A valine lies partway along a beta strand of Escherichia coli YfdX, the target here, in a surface made of strands, loops and helices. The binder is a 66-residue miniprotein.

Target sequence: ADNAPVAAQQQTQQVQQTQKTAAAAERISEQGLYAMRDVQVARLALFHGDPEKAKELTNEASALLSDDSTEWAKFAKPGKKTNLNDDQYIVINASVGISESYVATPEKEAAIKIANEKMAKGDKKGAMEELRLAGVGVMENQYLMPLKQTRNALADAQKLLDKKQYYEANLALKGAEDGIIVDSEALFVN

Starting binder: KWYAIFIVETKKGIISKTTEYDKDEGEFTLKTLFDLMLDYLAEFLEEHKDDDDDDIDFASAKIIPA

A model of the two together, with the target as the first chain:
């Protein structure tokens, strides 16, 4: 009995240590988030025949990502490599989901109801533990942007926009969007 | 200001809720997003406590930029 909780606690500690390292890298870069929104809107502006707006947004995105005062390492996801040497993936967005490995059962439904009662009392920790013990899986998704690769794509787009090569600029901006990857991790392993 | 969207998939379909999130009330981290998801889940369960069709197959939360 006690041996099983200890073994589970050791596995939980290892996952928590990884998550604490990931939590230090799990800070989400507002600059990265807005830069990619600027990219999306710049592409829309080109589609609507407004290349001056596209230039403005592309310049803003480039400035956001090239800010020398930003400690970009705070947002980096360790252990992931881009296509460029000395590049890093930056966390720019995230989602968290609860999913079950199987269709809901009376046991899981009861655990959700107990977790609800604990949440109503402000016991978030107890609610989470109840879900974990019932085998309710939790998934974490991180949206990662390759920092130098994206900077290069924006620089290319800026040059192309200056030359009024709008089709090619749109492709460079699409390349920046396509550089985003999703990293999914399970927080509770059954 | 940012927005948080909570999505619940049930046997009847997908239910979503969007709420305004003020980043000044806490750090913008994955832990904050998880706490928000549990808060929304608790609200959903309370609102549907008498409905057997409320079995949850999936629930998630994510942040939508302003």
């Amino acid at each position: 009995a006690d041996n099983a909780p200890v073994a589970a606690q050791q596995q939980t500690q290892q996952v928590q240590q990884t998550q604490k390292t990931a939590a230090a890298a799990e800070r989400i870069s507002e600059q990265g988030l807005y830069a990619m929104r600027d990219v999306q809107v710049a592409r829309l502006a080109l589609f609507h025949g407004d290349p001056e707006k596209a230039k403005e947004l592309t310049n803003e995105a480039s400035a956001l990502l090239s800010d020398d005062s930003t400690e970009w390492a705070k947002f980096a996801k360790p252990g992931k490599k881009t296509n460029l040497n000395d590049d890093q993936y930056i966390v720019i967005n995230a989602s968290v989901g609860i999913s079950e490995s199987y269709v809901a059962t009376p046991e899981k439904e009861a655990a959700i109801k107990i977790a609800n009662e604990k949440m109503a009392k402000g016991d978030k920790k107890g609610a989470m533990e109840e879900l974990r013990l019932a085998g309710v899986g939790v998934m974490e998704n991180q949206y990662l942007m390759p920092l130098k690769q994206t900077r290069n794509a924006l620089a290319d787009a800026q040059k192309l926009l200056d030359k009024k090569q709008y089709y090619e600029a749109n492709l460079a901006l699409k390349g920046a969007e396509d550089g985003i990857i999703v990293d999914s991790e399970a927080l509770f392993v059954n | 200001k940012w927005y948080a969207i909570f999505i619940v998939e049930t046997k009847k379909g997908i239910i979503s809720k969007t709420t305004e999130y003020d980043k000044d009330e806490g750090e913008f981290t994955l832990k904050t997003l998880f706490d928000l998801m549990l808060d929304y889940l608790a609200e959903f369960l309370e609102e549907h406590k008498d409905d057997d069709d409320d079995d949850i197959d999936f629930a998630s939360a994510k942040i939508i930029p302003a």

Every verdict on binding here, like every structure, is computed rather than measured. Each variant is compared with the baseline, the best design so far. The first baseline is the starting binder, which cannot be placed reliably on the target.

## Variant 1: Trp2 and Ala59

If the binder is given tyrosine in place of Trp2 and isoleucine in place of Ala59, it will likely bind no differently. Tyr2 hydrogen-bonds to target Glu30 and Ile59 pairs backbones with target Ile98, but these contacts bring no evident advantage. Neither mutation is kept.

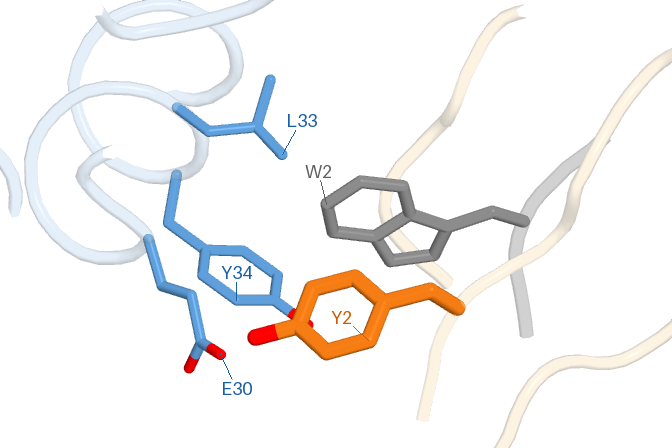
Tyrosine (orange) in place of binder Trp2 (gray), with target Glu30, Leu33 and Tyr34 (blue). Only one of the repeated predictions is pictured each time, with dashes for its possible hydrogen bonds; a bond that most other predictions lack is treated as absent in the text.

## Variant 2: Ala42

Taken on its own, arginine in place of Ala42 is predicted to be binding-neutral. The binder's placement is uncertain with either residue at this helix position, leaving no contacts to interpret. Alanine stays.

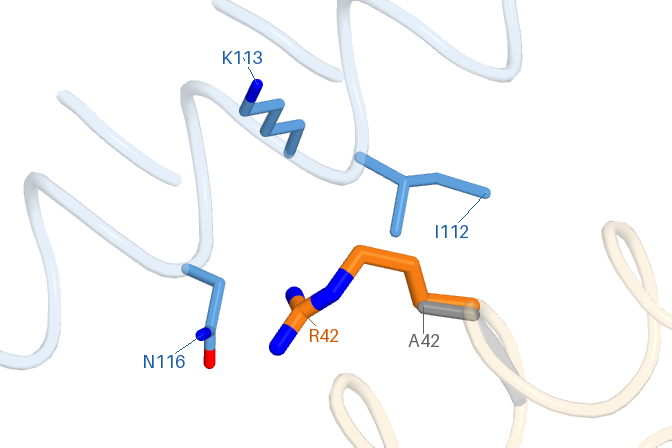
Arginine in place of Ala42, the old binder overlaid on the new pose, with target Ile112, Lys113 and Asn116.

## Variant 3: Ser60

With glutamate in place of Ser60, predicted engagement with the target intensifies. The binder now takes a definite position, with Glu60, on its third strand, resting against target Ser95 and hydrogen-bonding to it. The longer side chain may reach a polar partner that helps align the strands. This becomes the baseline.

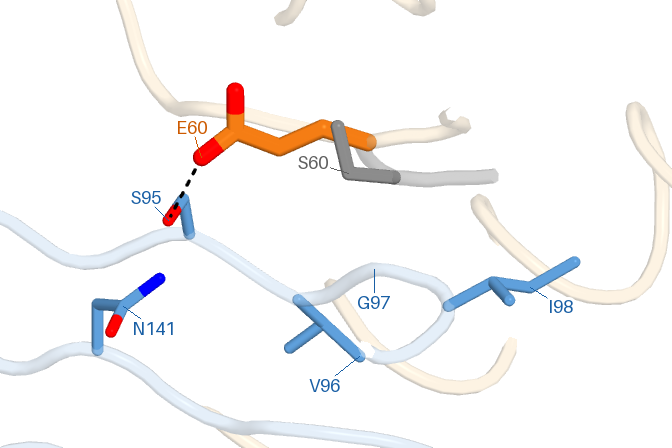
Glutamate in place of Ser60, with target Ser95 through Ile98 and Asn141.

## Variant 4: Leu45 and Glu60

In silico, glutamate in place of Leu45 and serine in place of Glu60 should lower affinity sharply. The binder no longer docks convincingly. Leu45, on the helix, had lain against target Ile112, an unwelcoming neighbor for a charge, and Ser60 undoes the previous gain. That reversal alone may explain the drop, so the cost of Glu45 is unknown. Both are discarded.

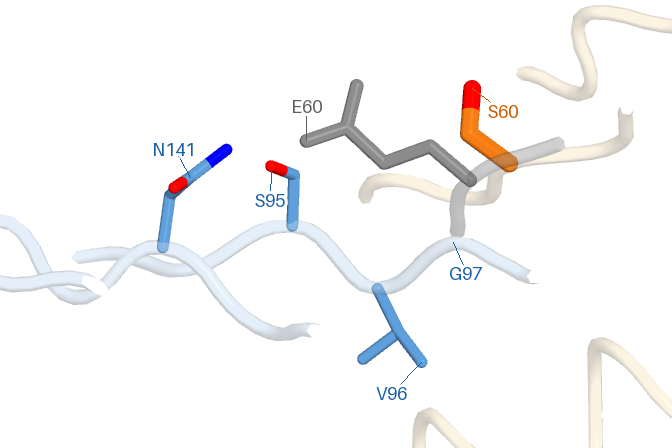
Serine in place of Glu60, with target Ser95, Val96, Gly97 and Asn141.

## Variant 5: Trp2

If the binder is given only tyrosine in place of Trp2, it is expected to bind much as before. On the first strand, tryptophan touches target Glu30; tyrosine adds a hydrogen bond to it and reaches target Leu33 and Tyr34. Losses elsewhere, including binder Glu27's salt bridge to target Lys74, may offset this. Trp2 remains.

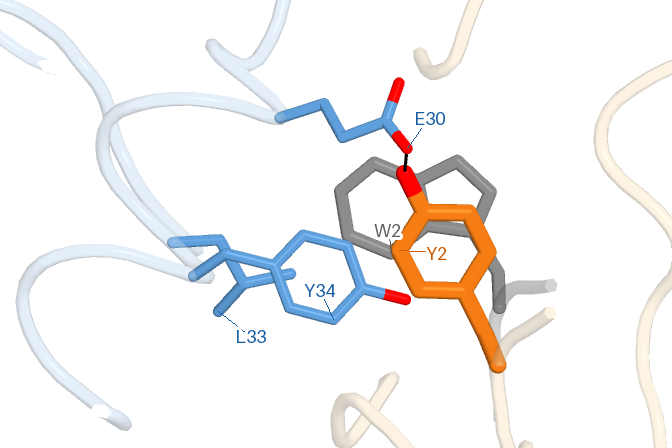
Tyrosine in place of Trp2, the old binder overlaid on the new pose, with target Glu30, Leu33 and Tyr34.

## Variant 6: Leu30 and Leu33 of the binder

Taken together, isoleucine in place of Leu30 and proline in place of Leu33 appear binding-neutral in the model. Ile30 keeps target Gln142 but gives up Glu26, Ile28 and Glu140. Pro33 preserves leucine's contacts with target Ala94, Ser95 and Val96. Proline usually strains a helix, but may be tolerated this near its start. The baseline stands.

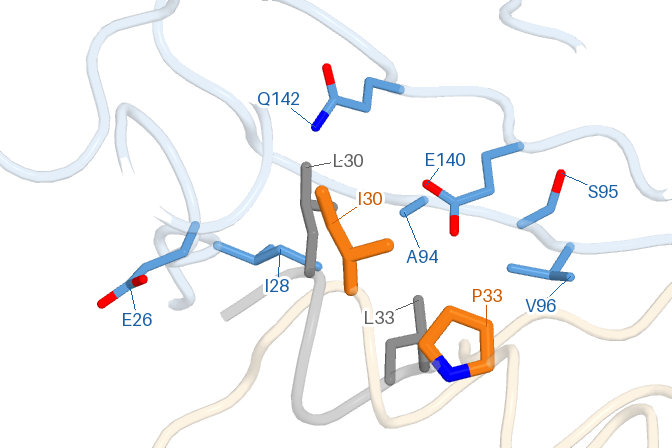
Isoleucine and proline in place of binder Leu30 and Leu33, with target Ile28, Val96 and Gln142.

## Variant 7: Ala61, Pro65 and Ala66

With glutamate in place of Ala61 and tryptophan in place of both Pro65 and Ala66, modelled engagement remains steady. Glu61 keeps the backbone bond to target Val96, which needs no particular side chain. At the binder's tail, Trp65 covers target Leu33, Tyr34 and Arg37 as proline did, while Trp66 trades backbone bonds to the latter two for packing against Arg37. None is retained.

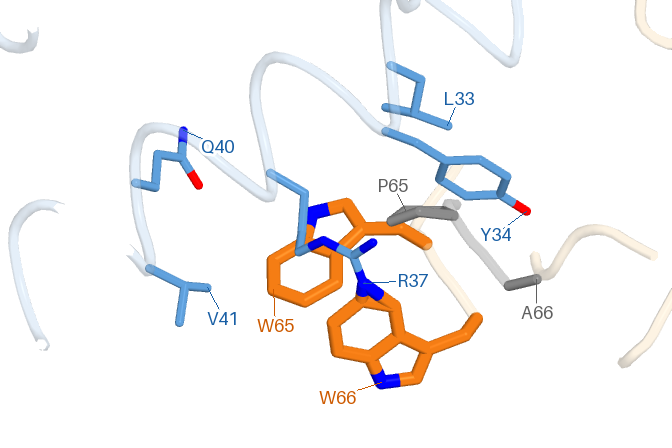
Tryptophans in place of Pro65 and Ala66, with target Leu33, Tyr34 and Arg37.

## Variant 8: Lys23, Leu30 and Asp55

In silico, methionine in place of Lys23, glutamine in place of Leu30 and asparagine in place of Asp55 should not alter affinity. In the binder's loops, Met23 forfeits a salt bridge to target Glu30, and Asn55 meets target Val103 where aspartate grazed Ala104. Gln30 exchanges leucine's packing for contact with target Val96 and hydrogen bonds to Ser95, Asn141 and Gln142. The trades may cancel, and none carries forward.

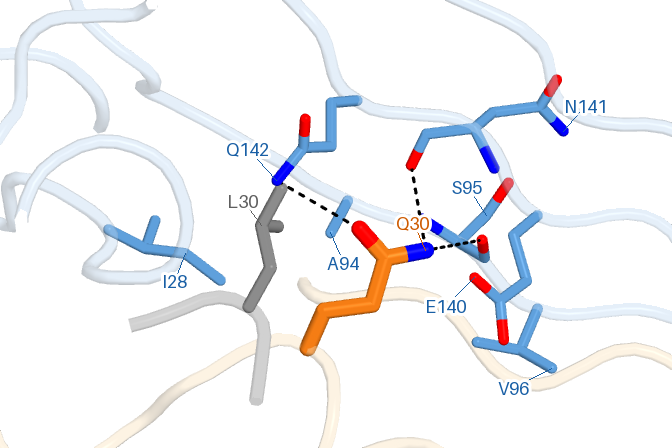
Glutamine in place of Leu30, with target Ser95, Val96, Asn141 and Gln142.

## Variant 9: Phe34 and Leu38

If the binder is given tyrosine in place of Phe34 and alanine in place of Leu38, it is predicted to bind worse. On the helix, the new tyrosine keeps target Val96 and Met128 but loses Val138. Ala38 meets target Lys124 and Met128, whereas leucine skimmed Met119 and Leu131. An added hydroxyl or a shortened side chain could each suit this greasy patch poorly. Both are dropped.

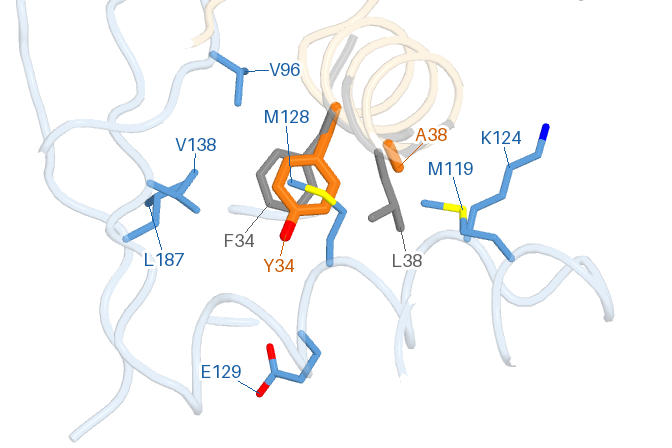
Tyrosine and alanine in place of Phe34 and Leu38, with target Val96, Met119, Met128 and Val138.

## Variant 10: Met37 and Ile63

As a pair, asparagine in place of Met37 and histidine in place of Ile63 are predicted to disfavor binding strongly. No dependable complex emerges. The helix's Met37 had covered target Val96 and Val138, while the third strand's Ile63 touched target Ile28 and paired backbones with Ala94. Polar groups probably fit one or both spots badly. The baseline is unchanged.

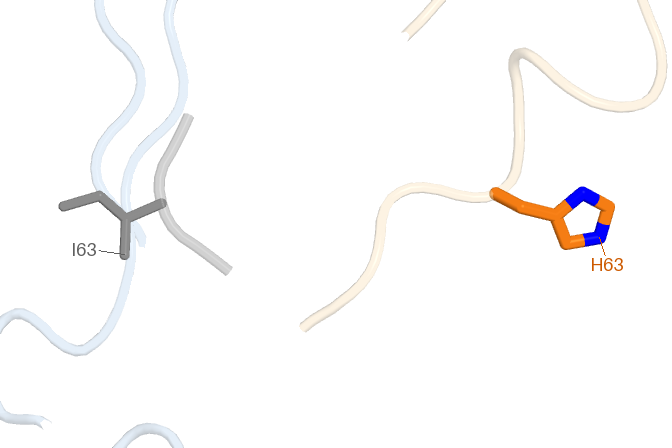
Histidine in place of Ile63, the old binder overlaid on the new pose.

## Variant 11: Ala42 and Ala59

With tyrosine in place of Ala42 and leucine in place of Ala59, computed engagement holds level. Where alanine grazed target Asn116, Tyr42 lies against Ile112 and hydrogen-bonds to the backbone of target Glu109 and Lys113. Binder Leu45 loses target Ile112, however, so one contact may simply replace another. Leu59 repeats alanine's contacts with target Ile98. Neither is adopted.

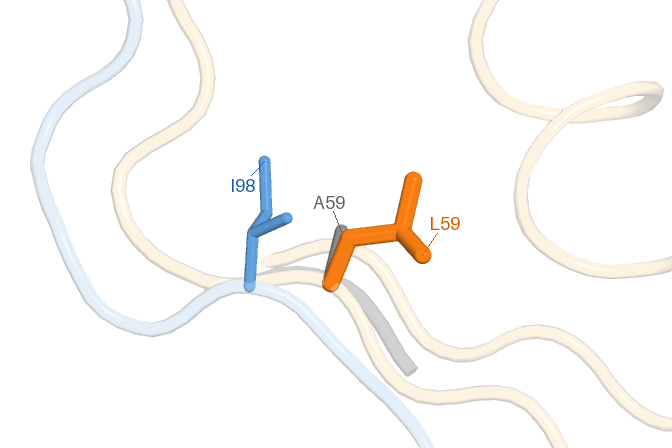
Leucine in place of Ala59, the old binder overlaid on the new pose, with target Ile98.

## Variant 12: Trp2, Glu46 and Pro65

In silico, leucine in place of Trp2, histidine in place of Glu46 and glutamate in place of Pro65 should leave affinity about the same. Leu2 adds target Leu33 and Tyr34, His46 brushes target Glu109, and Glu65 gains a salt bridge to target Arg37. Binder Met37 meanwhile loses target Val96, and binder Glu27 loses a salt bridge, perhaps evening things out. All three are set aside.

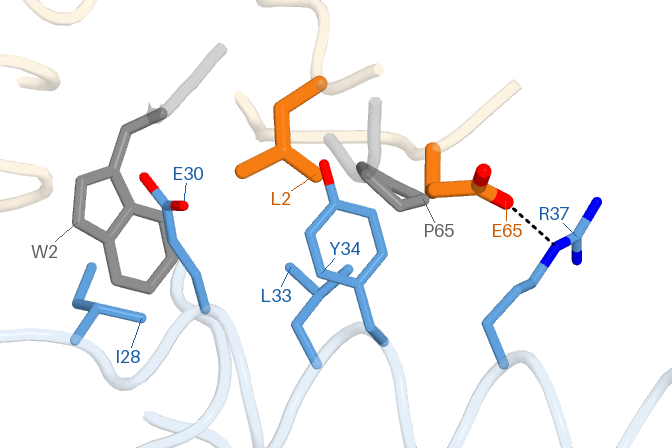
Glutamate and leucine in place of Pro65 and Trp2, with target Glu30, Leu33, Tyr34 and Arg37.

## Variant 13: Ala61

If the binder is given isoleucine in place of Ala61, it is expected to bind better. Alanine offered target Val96 only a backbone hydrogen bond; isoleucine keeps it and also nestles against the valine. Beta-branched residues favor strands, so both packing and a steadier strand could contribute. Ile61 joins the baseline.

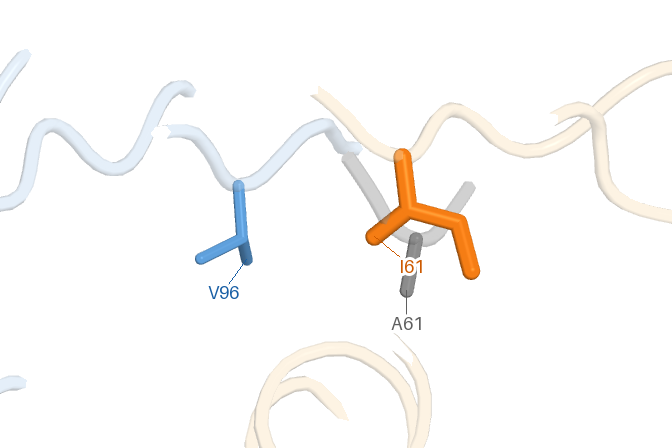
Isoleucine in place of Ala61, with target Val96.

## Variant 14: Ala59 and Ile61

Taken together, proline in place of Ala59 and leucine in place of Ile61 appear to weaken predicted binding greatly. The old residues paired backbones with target Ile98 and Val96, and now the binder has no reliable placement. Proline lacks the amide hydrogen used in strand pairing and is the likelier cause, though it is not tested alone. The variant is rejected.

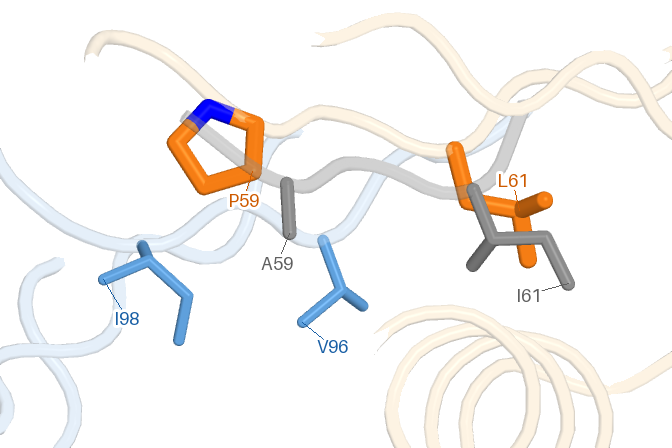
Proline and leucine in place of Ala59 and Ile61, with target Val96 and Ile98.

## Variant 15: Phe28, Phe34 and Asp39

With leucine in place of Phe28, tryptophan in place of Phe34 and serine in place of Asp39, modelled engagement intensifies. Trp34 keeps target Val96, Met119, Met128 and Val138, swaps Leu131 for Met139, and hydrogen-bonds to Glu140. Its broad ring and NH donor plausibly suit a hydrophobic patch with an acidic edge. Leu28, in a loop, adds target Glu30, while Ser39 loses aspartate's hydrogen bond to target Asn116. Credit cannot be divided, and all three enter the baseline.

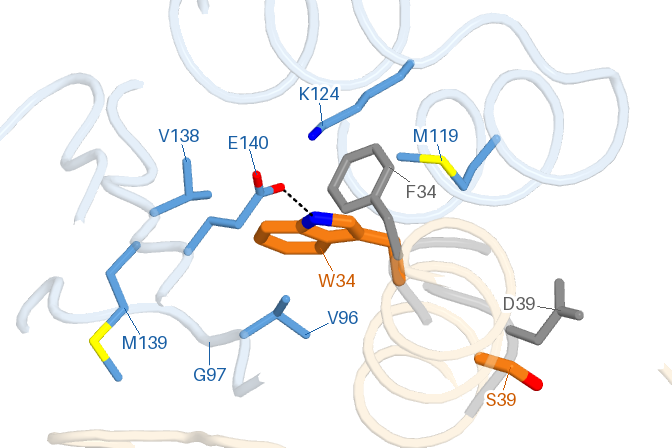
Tryptophan and serine in place of Phe34 and Asp39, with target Val96, Met119, Val138 and Glu140.

## Variant 16: Asp57 and Ile61

In silico, lysine in place of Asp57 and leucine in place of Ile61 should raise affinity slightly. On the third strand, Lys57 only skirts target Glu100, as aspartate did, but reversing the charge may ease repulsion. Leu61 keeps the backbone bond to target Val96 without isoleucine's packing, so that packing seems dispensable here. Binder Glu46 also gains a salt bridge to target Lys113. Both mutations are kept.

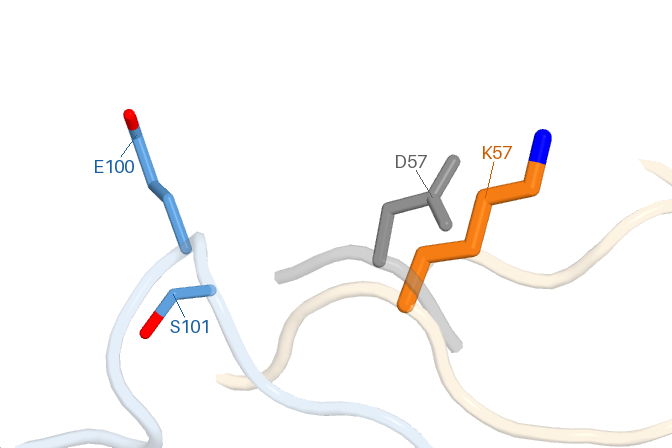
Lysine in place of Asp57, with target Glu100 and Ser101.

## Variant 17: Ala42

If the binder is given serine in place of Ala42, it will likely bind no differently in the model. Both small side chains sit against target Asn116, and the hydroxyl finds no hydrogen-bond partner on the target. The baseline keeps alanine.

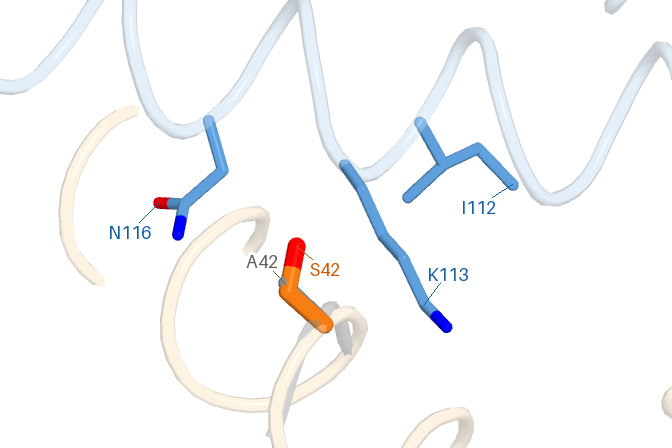
Serine in place of Ala42, with target Ile112, Lys113 and Asn116.

## Variant 18: Asp35 and Ser39

In combination, serine in place of Asp35 and aspartate in place of Ser39 are computed to be binding-neutral. Both new helix residues hydrogen-bond to target Asn116, which Ser39 already reached through its backbone. Binder positions 35 and 38 lose their packing with target Met119, possibly cancelling any benefit. Neither mutation stays.

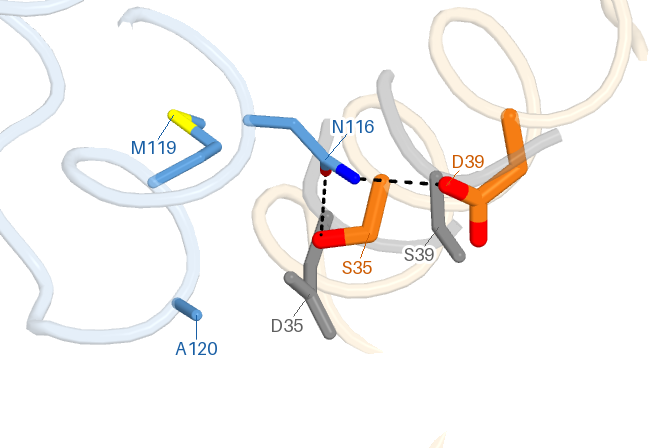
Serine and aspartate in place of Asp35 and Ser39, with target Asn116, Met119 and Ala120.

## Variant 19: Met37 and Ala42

With phenylalanine in place of Met37 and glutamine in place of Ala42, predicted engagement intensifies slightly. Phe37 covers target Val96 and Gly97, as methionine did. Gln42 turns alanine's simple contact with target Asn116 into a hydrogen bond and reaches Lys113, while binder Asp54 gains backbone pairing with target Ala104. The stiffer ring, the longer amide or both may help. Both are carried forward.

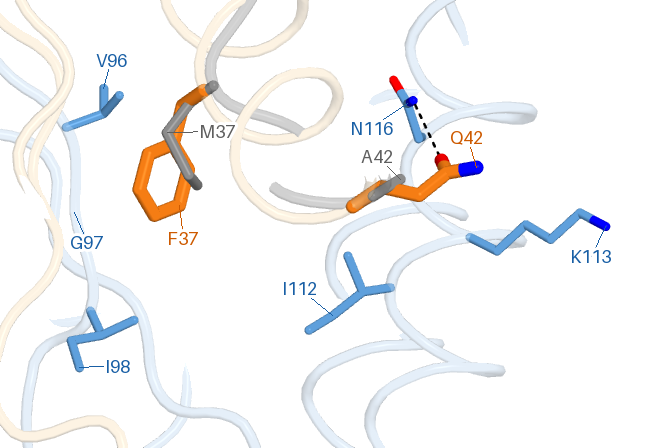
Phenylalanine and glutamine in place of Met37 and Ala42, with target Val96, Gly97, Lys113 and Asn116.

## The resulting design

Variant 19 is the best overall, with a confidently modelled interface and far better predicted binding than the start. It differs from the starting binder at Leu28, Trp34, Phe37, Ser39, Gln42, Lys57, Glu60 and Leu61.

Final binder: KWYAIFIVETKKGIISKTTEYDKDEGELTLKTLWDLFLSYLQEFLEEHKDDDDDDIKFAELKIIPA

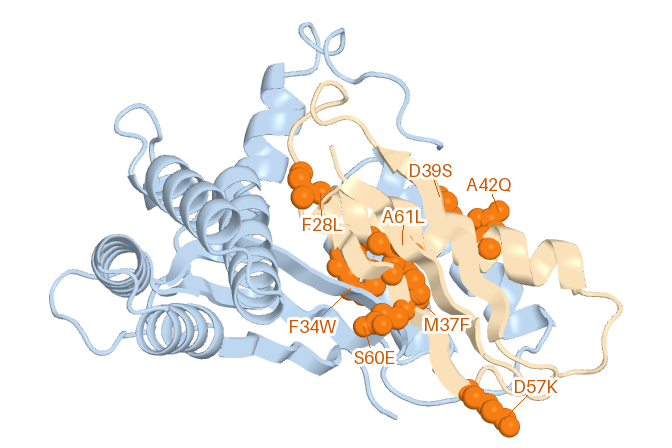
The final complex, with the target pale blue, the binder pale orange and side chains that differ from the start as orange spheres.

## What YfdX asks of a binder

The predictions favor a binder strand laid along the target's own, with binder positions 59 and 61 pairing backbones with target Ile98 and Val96. Binder loop positions 54 and 56 extend the pairing to target Ala104 and Tyr102. Two gains trace to single mutations: glutamate at 60, facing target Ser95, and isoleucine at 61, where leucine also serves when accompanied by Lys57.

On the binder's helix, the predictions favor hydrophobic side chains at 34, 37 and 38, against the target surface formed by Val96, Met119, Met128 and Val138, with Trp34 also bonding to target Glu140. Neutral polar residues at 39 and 42 suit target Asn116. These preferences rest on combined mutations and are less certain.

The changes to avoid, each predicted to be harmful as part of a pair, are proline at 59, serine at 60 with glutamate at 45, polar residues at 37 and 63, and tyrosine at 34 with alanine at 38. Extra contacts near the binder's ends, at positions 2 and 65, bring little predicted benefit.